# Substitutions in a nanobody against an Amycolatopsis transcriptional regulator

The target was the C-terminal region of a transcriptional regulatory protein from Amycolatopsis pretoriensis: MIDQPGTSVPYAPVPERIQVGGLDLHLDGYRVFASGESLVLSRKEFEILYSLARARGRVCSRKQLQAEVWGDGTHTGSRSLDFHIRSLRVKLGDPGAIVTVRSIGYKIGVAG

The starting binder was a 112-residue nanobody (VHH): EVQLVESGGGLVQAGGSLRLSCVASGISISDSLMAWYRQPPGNERDWVATIAGDEKKYADSVKGRFTVSRDNAKNTLYLQMNSLEPEDTATYYCWDDDGDIWGQGTLVTVSS

The predicted pose of the binder on its target:
């Protein structure tokens, strides 16, 4: 893949705020609230969570998440993705807030 | 093969204490992200507590009353439950992130 990271021409709006599964993500200022409590996330942690939340419960493939967060198709993001998912689960408290879909990727966990 | 087996459930009076155990086989839990969930009769499964390394997180409803811990030598996760209330009545399940597996559950009944 030769695409440049950060080169984007989407004129479709990106949500400034997403509410899903007890999470409230504000793109402005990279802020996240879980059940009203502010969470301190790294830039990569926020970007992963935002991508999952934007899919609103649909599965995000590992390749998709790597491209959206790390900006290219390199293998640099592969091990880093799993590490950040684990860190997110700890920070979120309930690990079920992010669901692993084996051999495919991850999705946001919605209360069912 | 990976298995989680919960035990220690039973009937207990309100205000009492109980310790649940979750014995893991086929996987080491020493660095695993693990959690306890519970399912009250006729209701959805709720998150109770999470442990990852030395980090511990609790649902608001059990903070100050429940403690999650593990014994690496016995490959066992524990949930110490104090000041039990009738609302704590549920089947308790342990879950392991690495295996993405659940135990079969152990029933806790708290009587008035």
């Amino acid at each position: 893949m030769i695409d440049q990271p950060g080169t984007s021409v989407p004129y479709a709006p990106v949500p400034e705020r997403i509410q899903v599964g007890g999470l409230d993500l504000h793109l402005d200022g990279y802020r996240v609230f879980a059940s009203g409590e502010s969470l301190v996330l790294s830039r990569k942690e926020f970007e992963i969570l935002y991508s999952l939340a934007r899919a609103r419960g649909r599965v995000c493939s590992r390749k998709q998440l790597q491209a959206e967060v790390w900006g290219d198709g390199t293998h640099t993001g592969s091990r880093s993705l799993d590490f950040h998912i684990r860190s997110l689960r700890v920070k979120l408290g309930d690990p079920g807030a992010i669901v692993t879909v084996r051999s495919i990727g991850y999705k946001i966990g919605v209360a069912g | 093969e990976v298995q989680l087996v919960e035990s220690g459930g039973g009937l207990v009076q309100a205000g009492g204490s109980l310790r649940l155990s979750c014995v893991a086989s086929g996987i080491s839990i020493s660095d695993s992200l693990m959690a306890w969930y519970r399912q009250p009769p006729g209701n959805e499964r709720d998150w109770v507590a999470t442990i990852a390394g030395d980090e511990k997180k609790y649902a608001d409803s059990v903070k100050g009353r429940f403690t999650v811990s593990r014994d690496n030598a016995k490959n066992t996760l524990y949930l110490q439950m104090n000041s039990l209330e009738p609302e704590d009545t549920a089947t308790y399940y342990c879950w392991d992130d690495d295996g993405d597996i659940w135990g079969q559950g152990t029933l806790v009944t708290v009587s008035s």

Residues were numbered sequentially along each chain, without an antibody scheme. On the target, the site comprised helical Arg86, Arg89, Val90 and Lys91, loop residues Gly93 and Asp94, and helical Pro95 and Gly96, along with terminal Gly112.

In the starting binder, CDR1 Leu33 lay against target Arg89, Val90 and Pro95, while CDR3 Asp97 formed a salt bridge with target Arg89. Binder framework residues Tyr37 and Trp47, with CDR2 Thr50 and Lys57, met the target stretch from Gly93 to Gly96.

All structures and effects on binding were computed, so they are plausible estimates rather than measurements. Each trial modified the incumbent, the best design up to that point.

## Trial 1

The pair p.Thr50Val + p.Asp97His scored far below the incumbent and had no reliably predicted binding pose. Valine lacked the hydroxyl with which binder Thr50 had bonded to the backbone of target Gly93, and histidine lacked the negative charge that had paired with target Arg89. Either substitution could have been responsible.

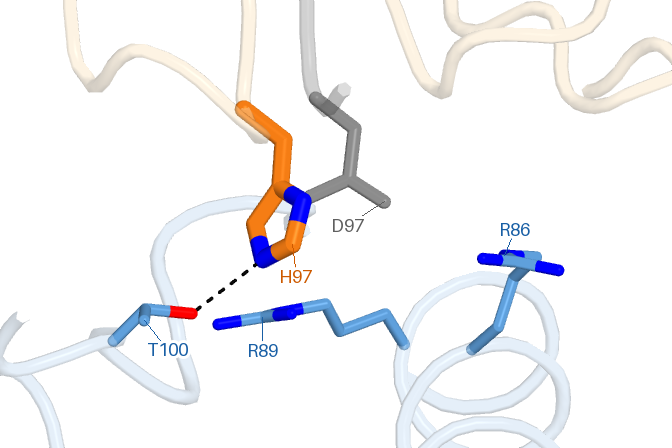
Binder p.Asp97His near target Arg86, Arg89 and Thr100, with the old side chain gray, the new one orange and target residues blue. Here and below, any dashes link polar atoms that lie close in one sampled model; the discussion ignores those that don't recur across predictions.

## Trial 2

With p.Ala52Phe + p.Glu55Thr, the design scored above the incumbent, and both CDR2 substitutions were carried forward. Binder Ala52 had only grazed target Val90, whereas phenylalanine rested against both Val90 and Arg86. Binder Thr55 kept the Val90 contact that glutamate had made. An aromatic ring and a shorter, uncharged neighbour plausibly suited this nonpolar patch, although their contributions were not separated.

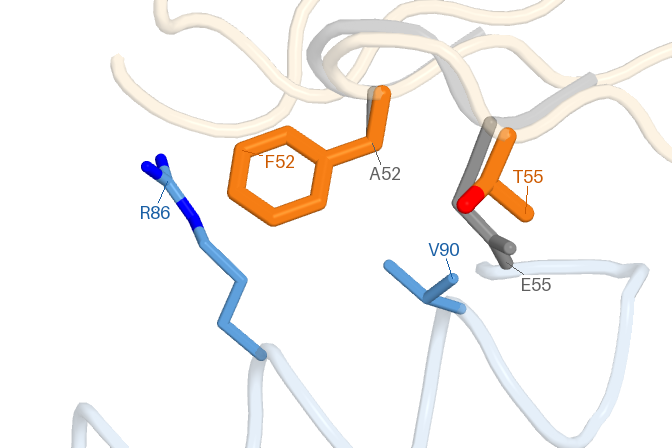
Binder p.Ala52Phe + p.Glu55Thr beside target Arg86 and Val90.

## Trial 3

On its own, p.Leu33Ile scored far below the incumbent. Isoleucine retained leucine's contacts with target Arg89, Val90 and Pro95 and added Arg86, so the contacts did not explain the drop. Because isoleucine branches closer to the backbone, it may have fitted this CDR1 position poorly despite being equally large and similarly hydrophobic.

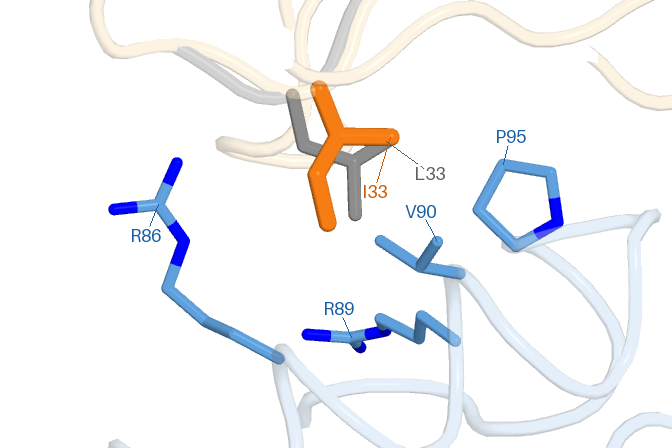
Binder p.Leu33Ile among target Arg86, Arg89, Val90 and Pro95.

## Trial 4

The variant p.Asp31Lys + p.Lys57Gly scored far below the incumbent and could not be placed on the target with confidence. Binder Asp31 had lightly touched target Arg86, where lysine might have met charge repulsion. Glycine removed the binder side chain that had lain against target Gly93 and may also have loosened CDR2.

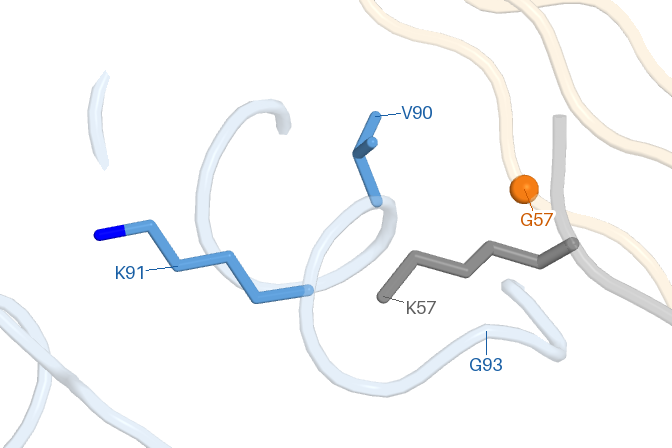
Binder p.Lys57Gly near target Val90, Lys91 and Gly93.

## Trial 5

Introducing p.Leu33Tyr + p.Asp98Tyr gave a design that scored far below the incumbent, with an uncertain pose. A tyrosine ring may have crowded the space that binder Leu33 occupied against target Arg89, Val90 and Pro95. The other tyrosine removed a CDR3 negative charge that had been in marginal contact with target Arg86.

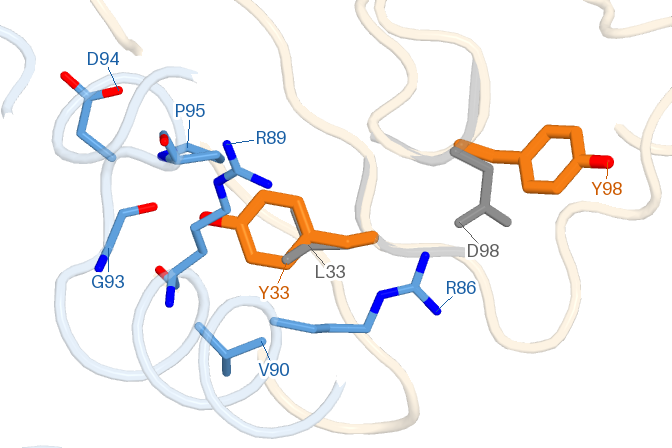
Binder p.Leu33Tyr + p.Asp98Tyr laid onto the earlier design's pose, with target Arg86, Arg89, Val90 and Pro95.

## Trial 6

Together, p.Asp31Glu + p.Asp97Tyr scored far below the incumbent, and no dependable complex emerged. The first substitution merely lengthened an acid at the edge of the interface. The second put a bulky ring where binder Asp97 had formed salt bridges with target Arg86 and Arg89, making it the likelier, though unproven, cause.

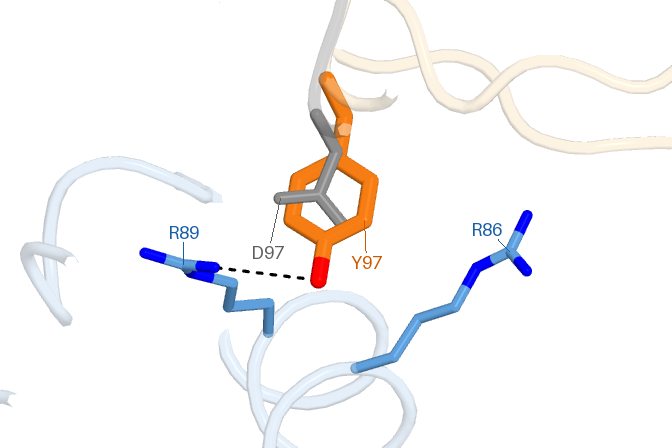
Binder p.Asp97Tyr beside target Arg86 and Arg89.

## Trial 7

The single substitution p.Thr55Gln scored below the incumbent. Both side chains touched target Val90, so no lost contact accounted for the result. Glutamine resembled the original glutamate in length and flexibility, suggesting that compact threonine sat more comfortably against this nonpolar residue.

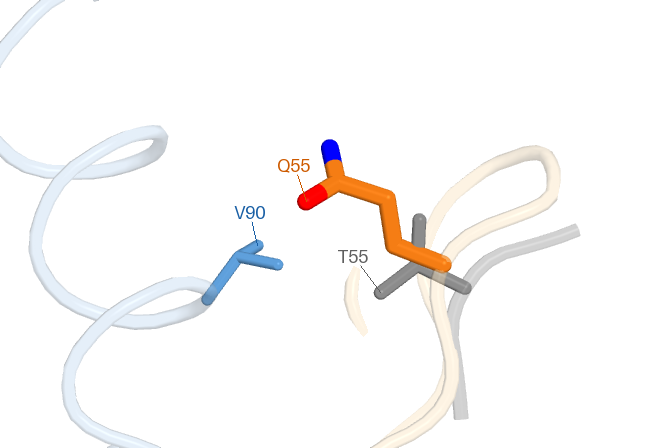
Binder p.Thr55Gln next to target Val90.

## Trial 8

The combination p.Leu33Met + p.Lys57Tyr scored far below the incumbent and left the binding geometry unresolved. Methionine preserved hydrophobicity opposite target Val90 and Pro95 but exchanged leucine's branched shape for a flexible chain. Tyrosine put a rigid ring where lysine had met target Gly93. Their effects could not be told apart.

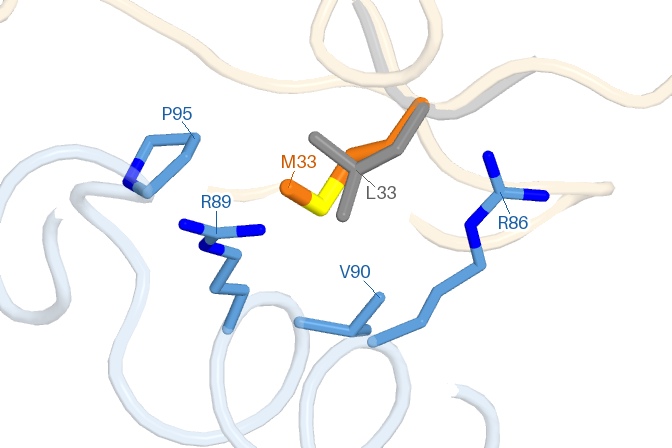
Binder p.Leu33Met laid onto the earlier design's pose, with target Arg86, Arg89, Val90 and Pro95.

## Trial 9

In CDR3, p.Asp97Ser + p.Asp100Asn scored about level with the incumbent and was not kept. Binder Asp97 had formed salt bridges with target Arg86 and Arg89, and binder Asp100 with target Arg102. Serine instead leaned on Arg89, and both new residues made hydrogen bonds with target Thr100.

Elsewhere, binder Trp47 gained contact with target Pro95, and binder Trp95 with target Gly96. Binder Leu33 and Ala35 lost their respective contacts with target Val90 and Pro95, and binder Thr50 lost its bond to target Gly93. Gains and losses apparently balanced, implying that these salt bridges were replaceable.

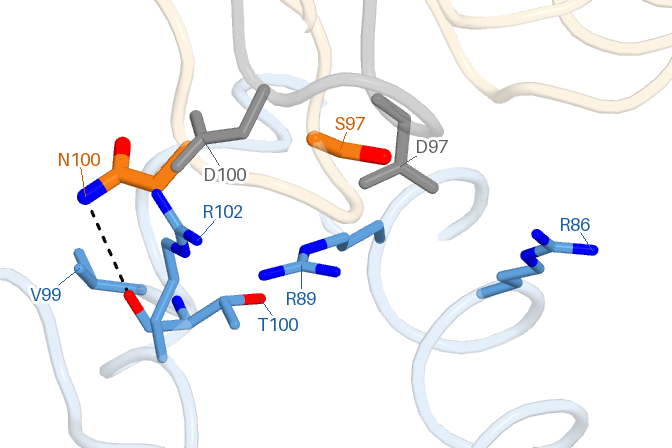
Binder p.Asp97Ser + p.Asp100Asn with target Arg86, Arg89, Thr100 and Arg102.

## Trial 10

The design carrying p.Leu33Phe + p.Asp97Glu scored far below the incumbent and had no trustworthy pose. Glutamate kept the charge that had faced target Arg86 and Arg89, and phenylalanine kept a nonpolar side chain opposite target Val90. Both were larger than the residues they replaced, so crowding around Arg89 was one possible explanation.

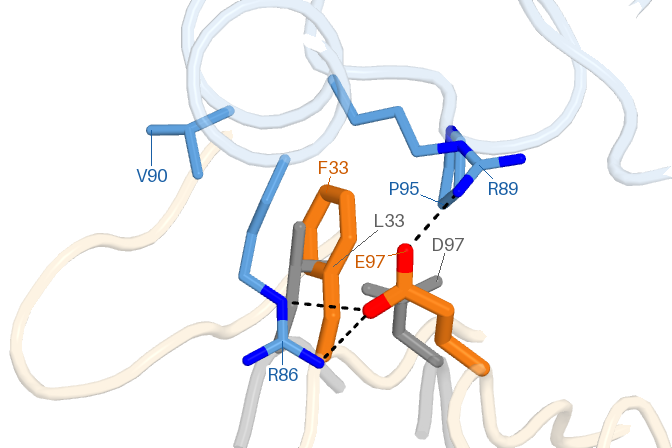
Binder p.Leu33Phe + p.Asp97Glu with target Arg86, Arg89, Val90 and Pro95.

## Trial 11

Tested alone, p.Asp97Val scored above the incumbent and was carried forward. The salt bridges to target Arg86 and Arg89 gave way to packing against Arg89 and Pro95. Binder Trp47 also reached target Pro95, and binder Trp95 reached target Gly96, as in trial 9 but without the accompanying losses elsewhere. A small hydrophobic residue probably suited the proline ring and arginine's hydrocarbon stem, while avoiding the cost of stripping water from a carboxylate.

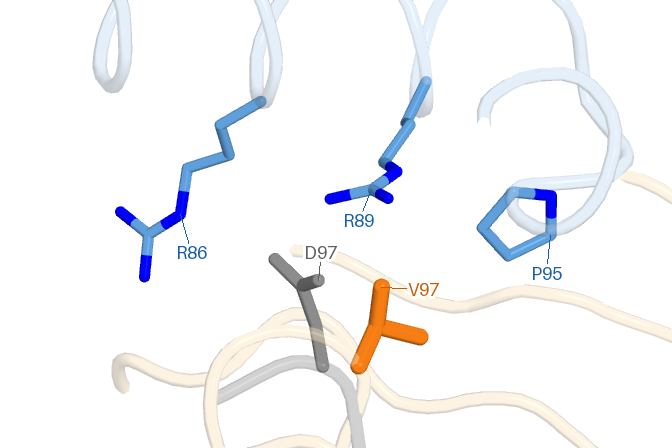
Binder p.Asp97Val beside target Arg86, Arg89 and Pro95.

## Trial 12

The CDR1 substitution p.Ser32Ala scored about the same as the incumbent, which stayed in place. Serine had only brushed target Arg86, and alanine made no consistent contact. The hydroxyl therefore appeared to contribute little to predicted binding.

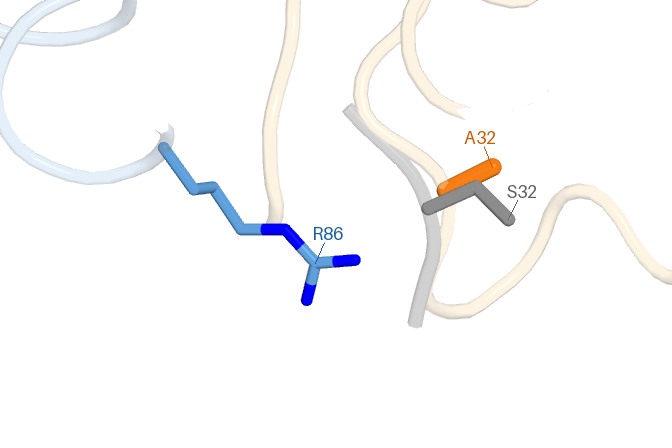
Binder p.Ser32Ala near target Arg86.

## Trial 13

With p.Ile29Val, the design scored roughly even with the incumbent and was not adopted. Neither residue had a lasting contact with the target, and CDR1 seemingly tolerated a slightly smaller hydrophobic side chain away from the interface.

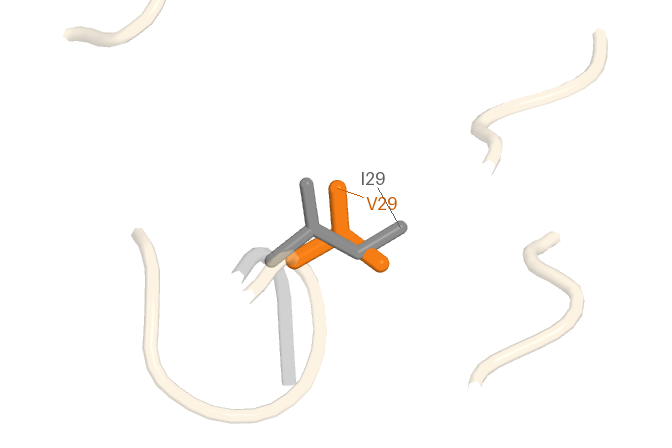
Binder p.Ile29Val, with no target residue close enough to be drawn.

## Trial 14

The pair p.Leu33Trp + p.Lys57Asn scored far below the incumbent, without a credible bound arrangement. Binder Leu33 had nestled against target Arg86, Arg89 and Val90, where an indole ring was probably too large. Shortening binder Lys57 to asparagine may also have cost its contact with target Gly93.

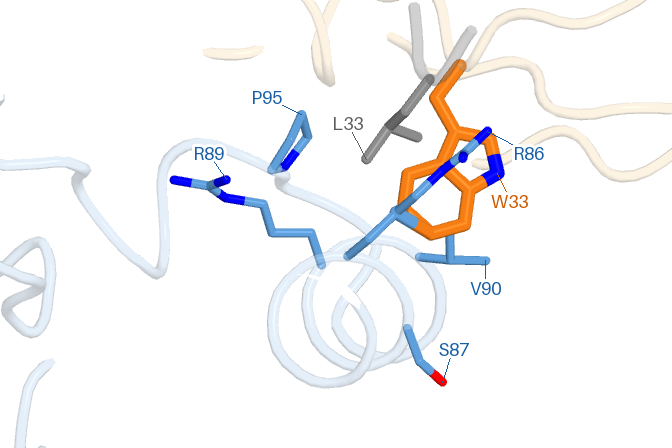
Binder p.Leu33Trp among target Arg86, Ser87, Arg89, Val90 and Pro95.

## Trial 15

The variant p.Asp98Glu + p.Gly99Ala scored above the incumbent and replaced it. Binder Asp98 had by then formed a salt bridge with target Arg86. Glutamate, longer by a methylene, preserved that bridge and also lay against the arginine. Binder residue 99 made no persistent contact before or after, although alanine might have stiffened CDR3. The contacts pointed to glutamate, but neither substitution was tested alone.

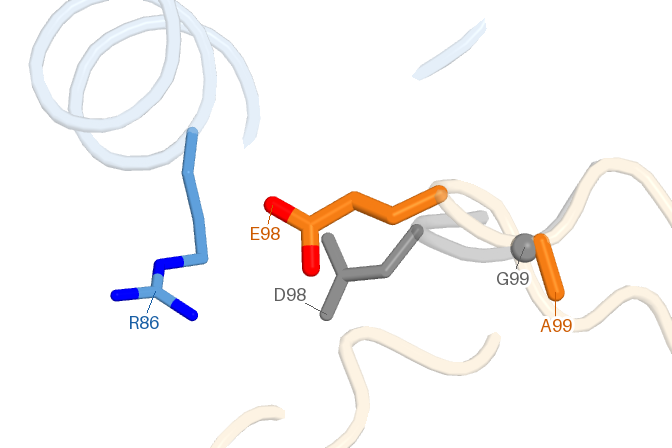
Binder p.Asp98Glu + p.Gly99Ala near target Arg86.

## Trial 16

In CDR2, p.Thr50Val + p.Lys57Pro scored far below the incumbent and yielded no reliable pose. Binder Thr50 had touched target Pro95 and hydrogen-bonded to the backbone of target Gly93. As in trial 1, valine matched its shape but could not supply that bond. Proline replaced the lysine resting on Gly93 and may have distorted the binder's backbone as well.

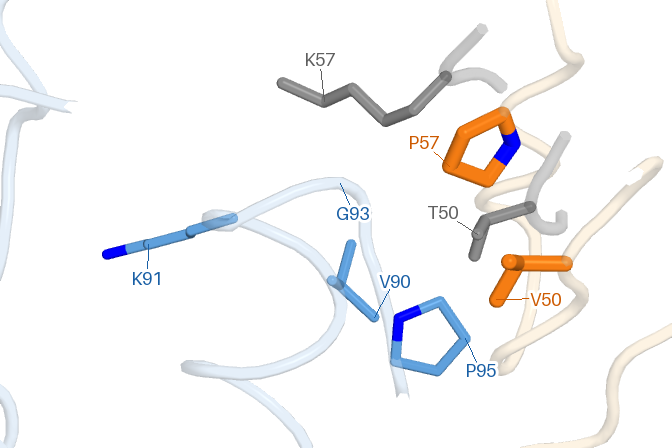
Binder p.Thr50Val + p.Lys57Pro with target Val90, Lys91, Gly93 and Pro95.

## Trial 17

Combining p.Thr55Phe + p.Val97Met produced a design that scored far below the incumbent and whose placement was uncertain. Binder Thr55 had contacted target Val90, and binder Val97 had contacted target Arg89 and Pro95. Both replacements were hydrophobic but larger, suggesting that at least one of these positions had little room to spare.

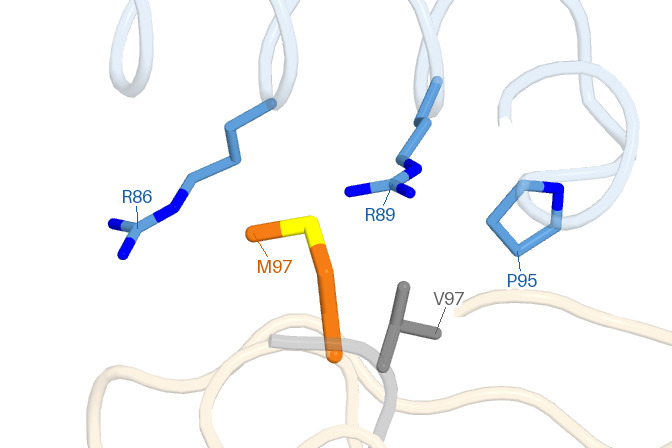
Binder p.Val97Met beside target Arg86, Arg89 and Pro95.

## Trial 18

By itself, p.Leu33Arg scored far below the incumbent, and no convincing complex was predicted. Leucine had sat against target Arg89 and Val90. Arginine would have brought a long, positively charged side chain to a nonpolar contact flanked by target arginines, probably a mismatch in both shape and charge.

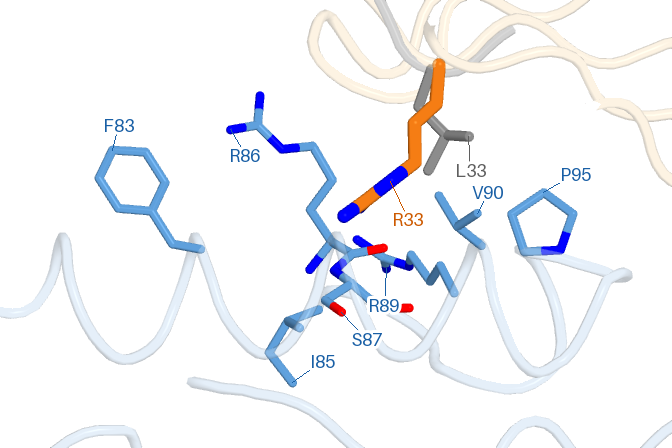
Binder p.Leu33Arg laid onto the earlier design's pose, with target residues including Arg86, Arg89, Val90 and Pro95.

## Trial 19

The CDR1 pair p.Leu33Ile + p.Ala35Leu scored far below the incumbent and lacked a well-defined pose. Isoleucine, facing target Arg89 and Val90, had already been costly in trial 3. Leucine may have added crowding where the small binder Ala35 had touched target Pro95, but its own effect remained unknown.

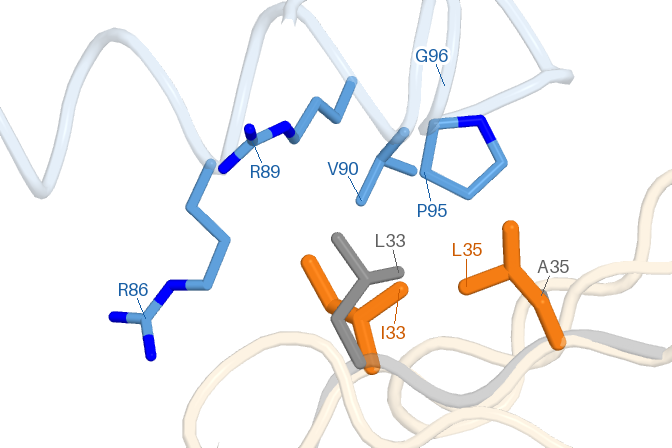
Binder p.Leu33Ile + p.Ala35Leu laid onto the earlier design's pose, with target Arg86, Arg89, Val90, Pro95 and Gly96.

## The final design

The best design came from trial 15 and scored far above the starting nanobody, with a confidently predicted interface. It carried p.Ala52Phe + p.Glu55Thr + p.Asp97Val + p.Asp98Glu + p.Gly99Ala.

Its sequence was: EVQLVESGGGLVQAGGSLRLSCVASGISISDSLMAWYRQPPGNERDWVATIFGDTKKYADSVKGRFTVSRDNAKNTLYLQMNSLEPEDTATYYCWDVEADIWGQGTLVTVSS

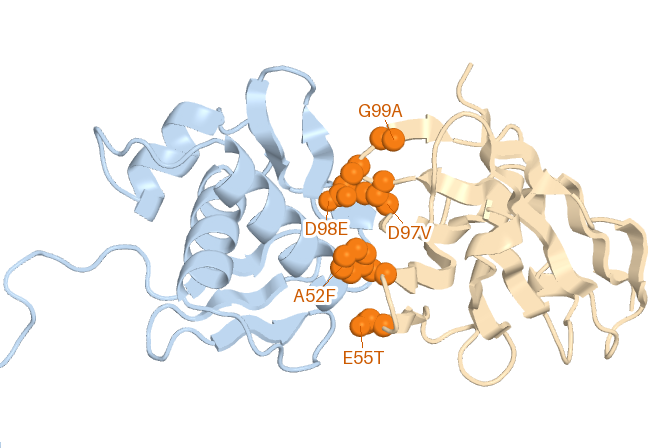
The whole final complex, with the target pale blue, the binder pale orange and side chains that differ from the start as orange spheres.

## What the predictions favored

The predictions favored closely fitted, mostly nonpolar side chains over target Arg89, Val90 and Pro95. On the binder, that meant leucine at 33, compact valine at 97, and aromatic Phe52 together with short Thr55. Although the site was rich in arginine, an acid was not always preferred: valine outscored aspartate at binder position 97, while Glu98, introduced alongside Ala99, supplied a salt bridge to target Arg86.

The target stretch from Gly93 to Gly96 was held by hydrogen bonds from the hydroxyls of binder Tyr37 and Thr50, and by packing from binder Ala35, Trp47, Lys57 and Trp95. The aromatic residues in this group were never varied, so their importance rested on modelled contacts alone.

The clearest thing to avoid was replacing binder Leu33, even with isoleucine. Designs also fared poorly when they removed the Thr50 hydroxyl, replaced Lys57 or put larger residues at binder positions 35 or 97, although those substitutions were only tested in pairs. Overall, predicted binding was best when the binder kept its hydrogen bonds to the target backbone, covered the nonpolar patch without crowding it, and placed an acid within reach of target Arg86.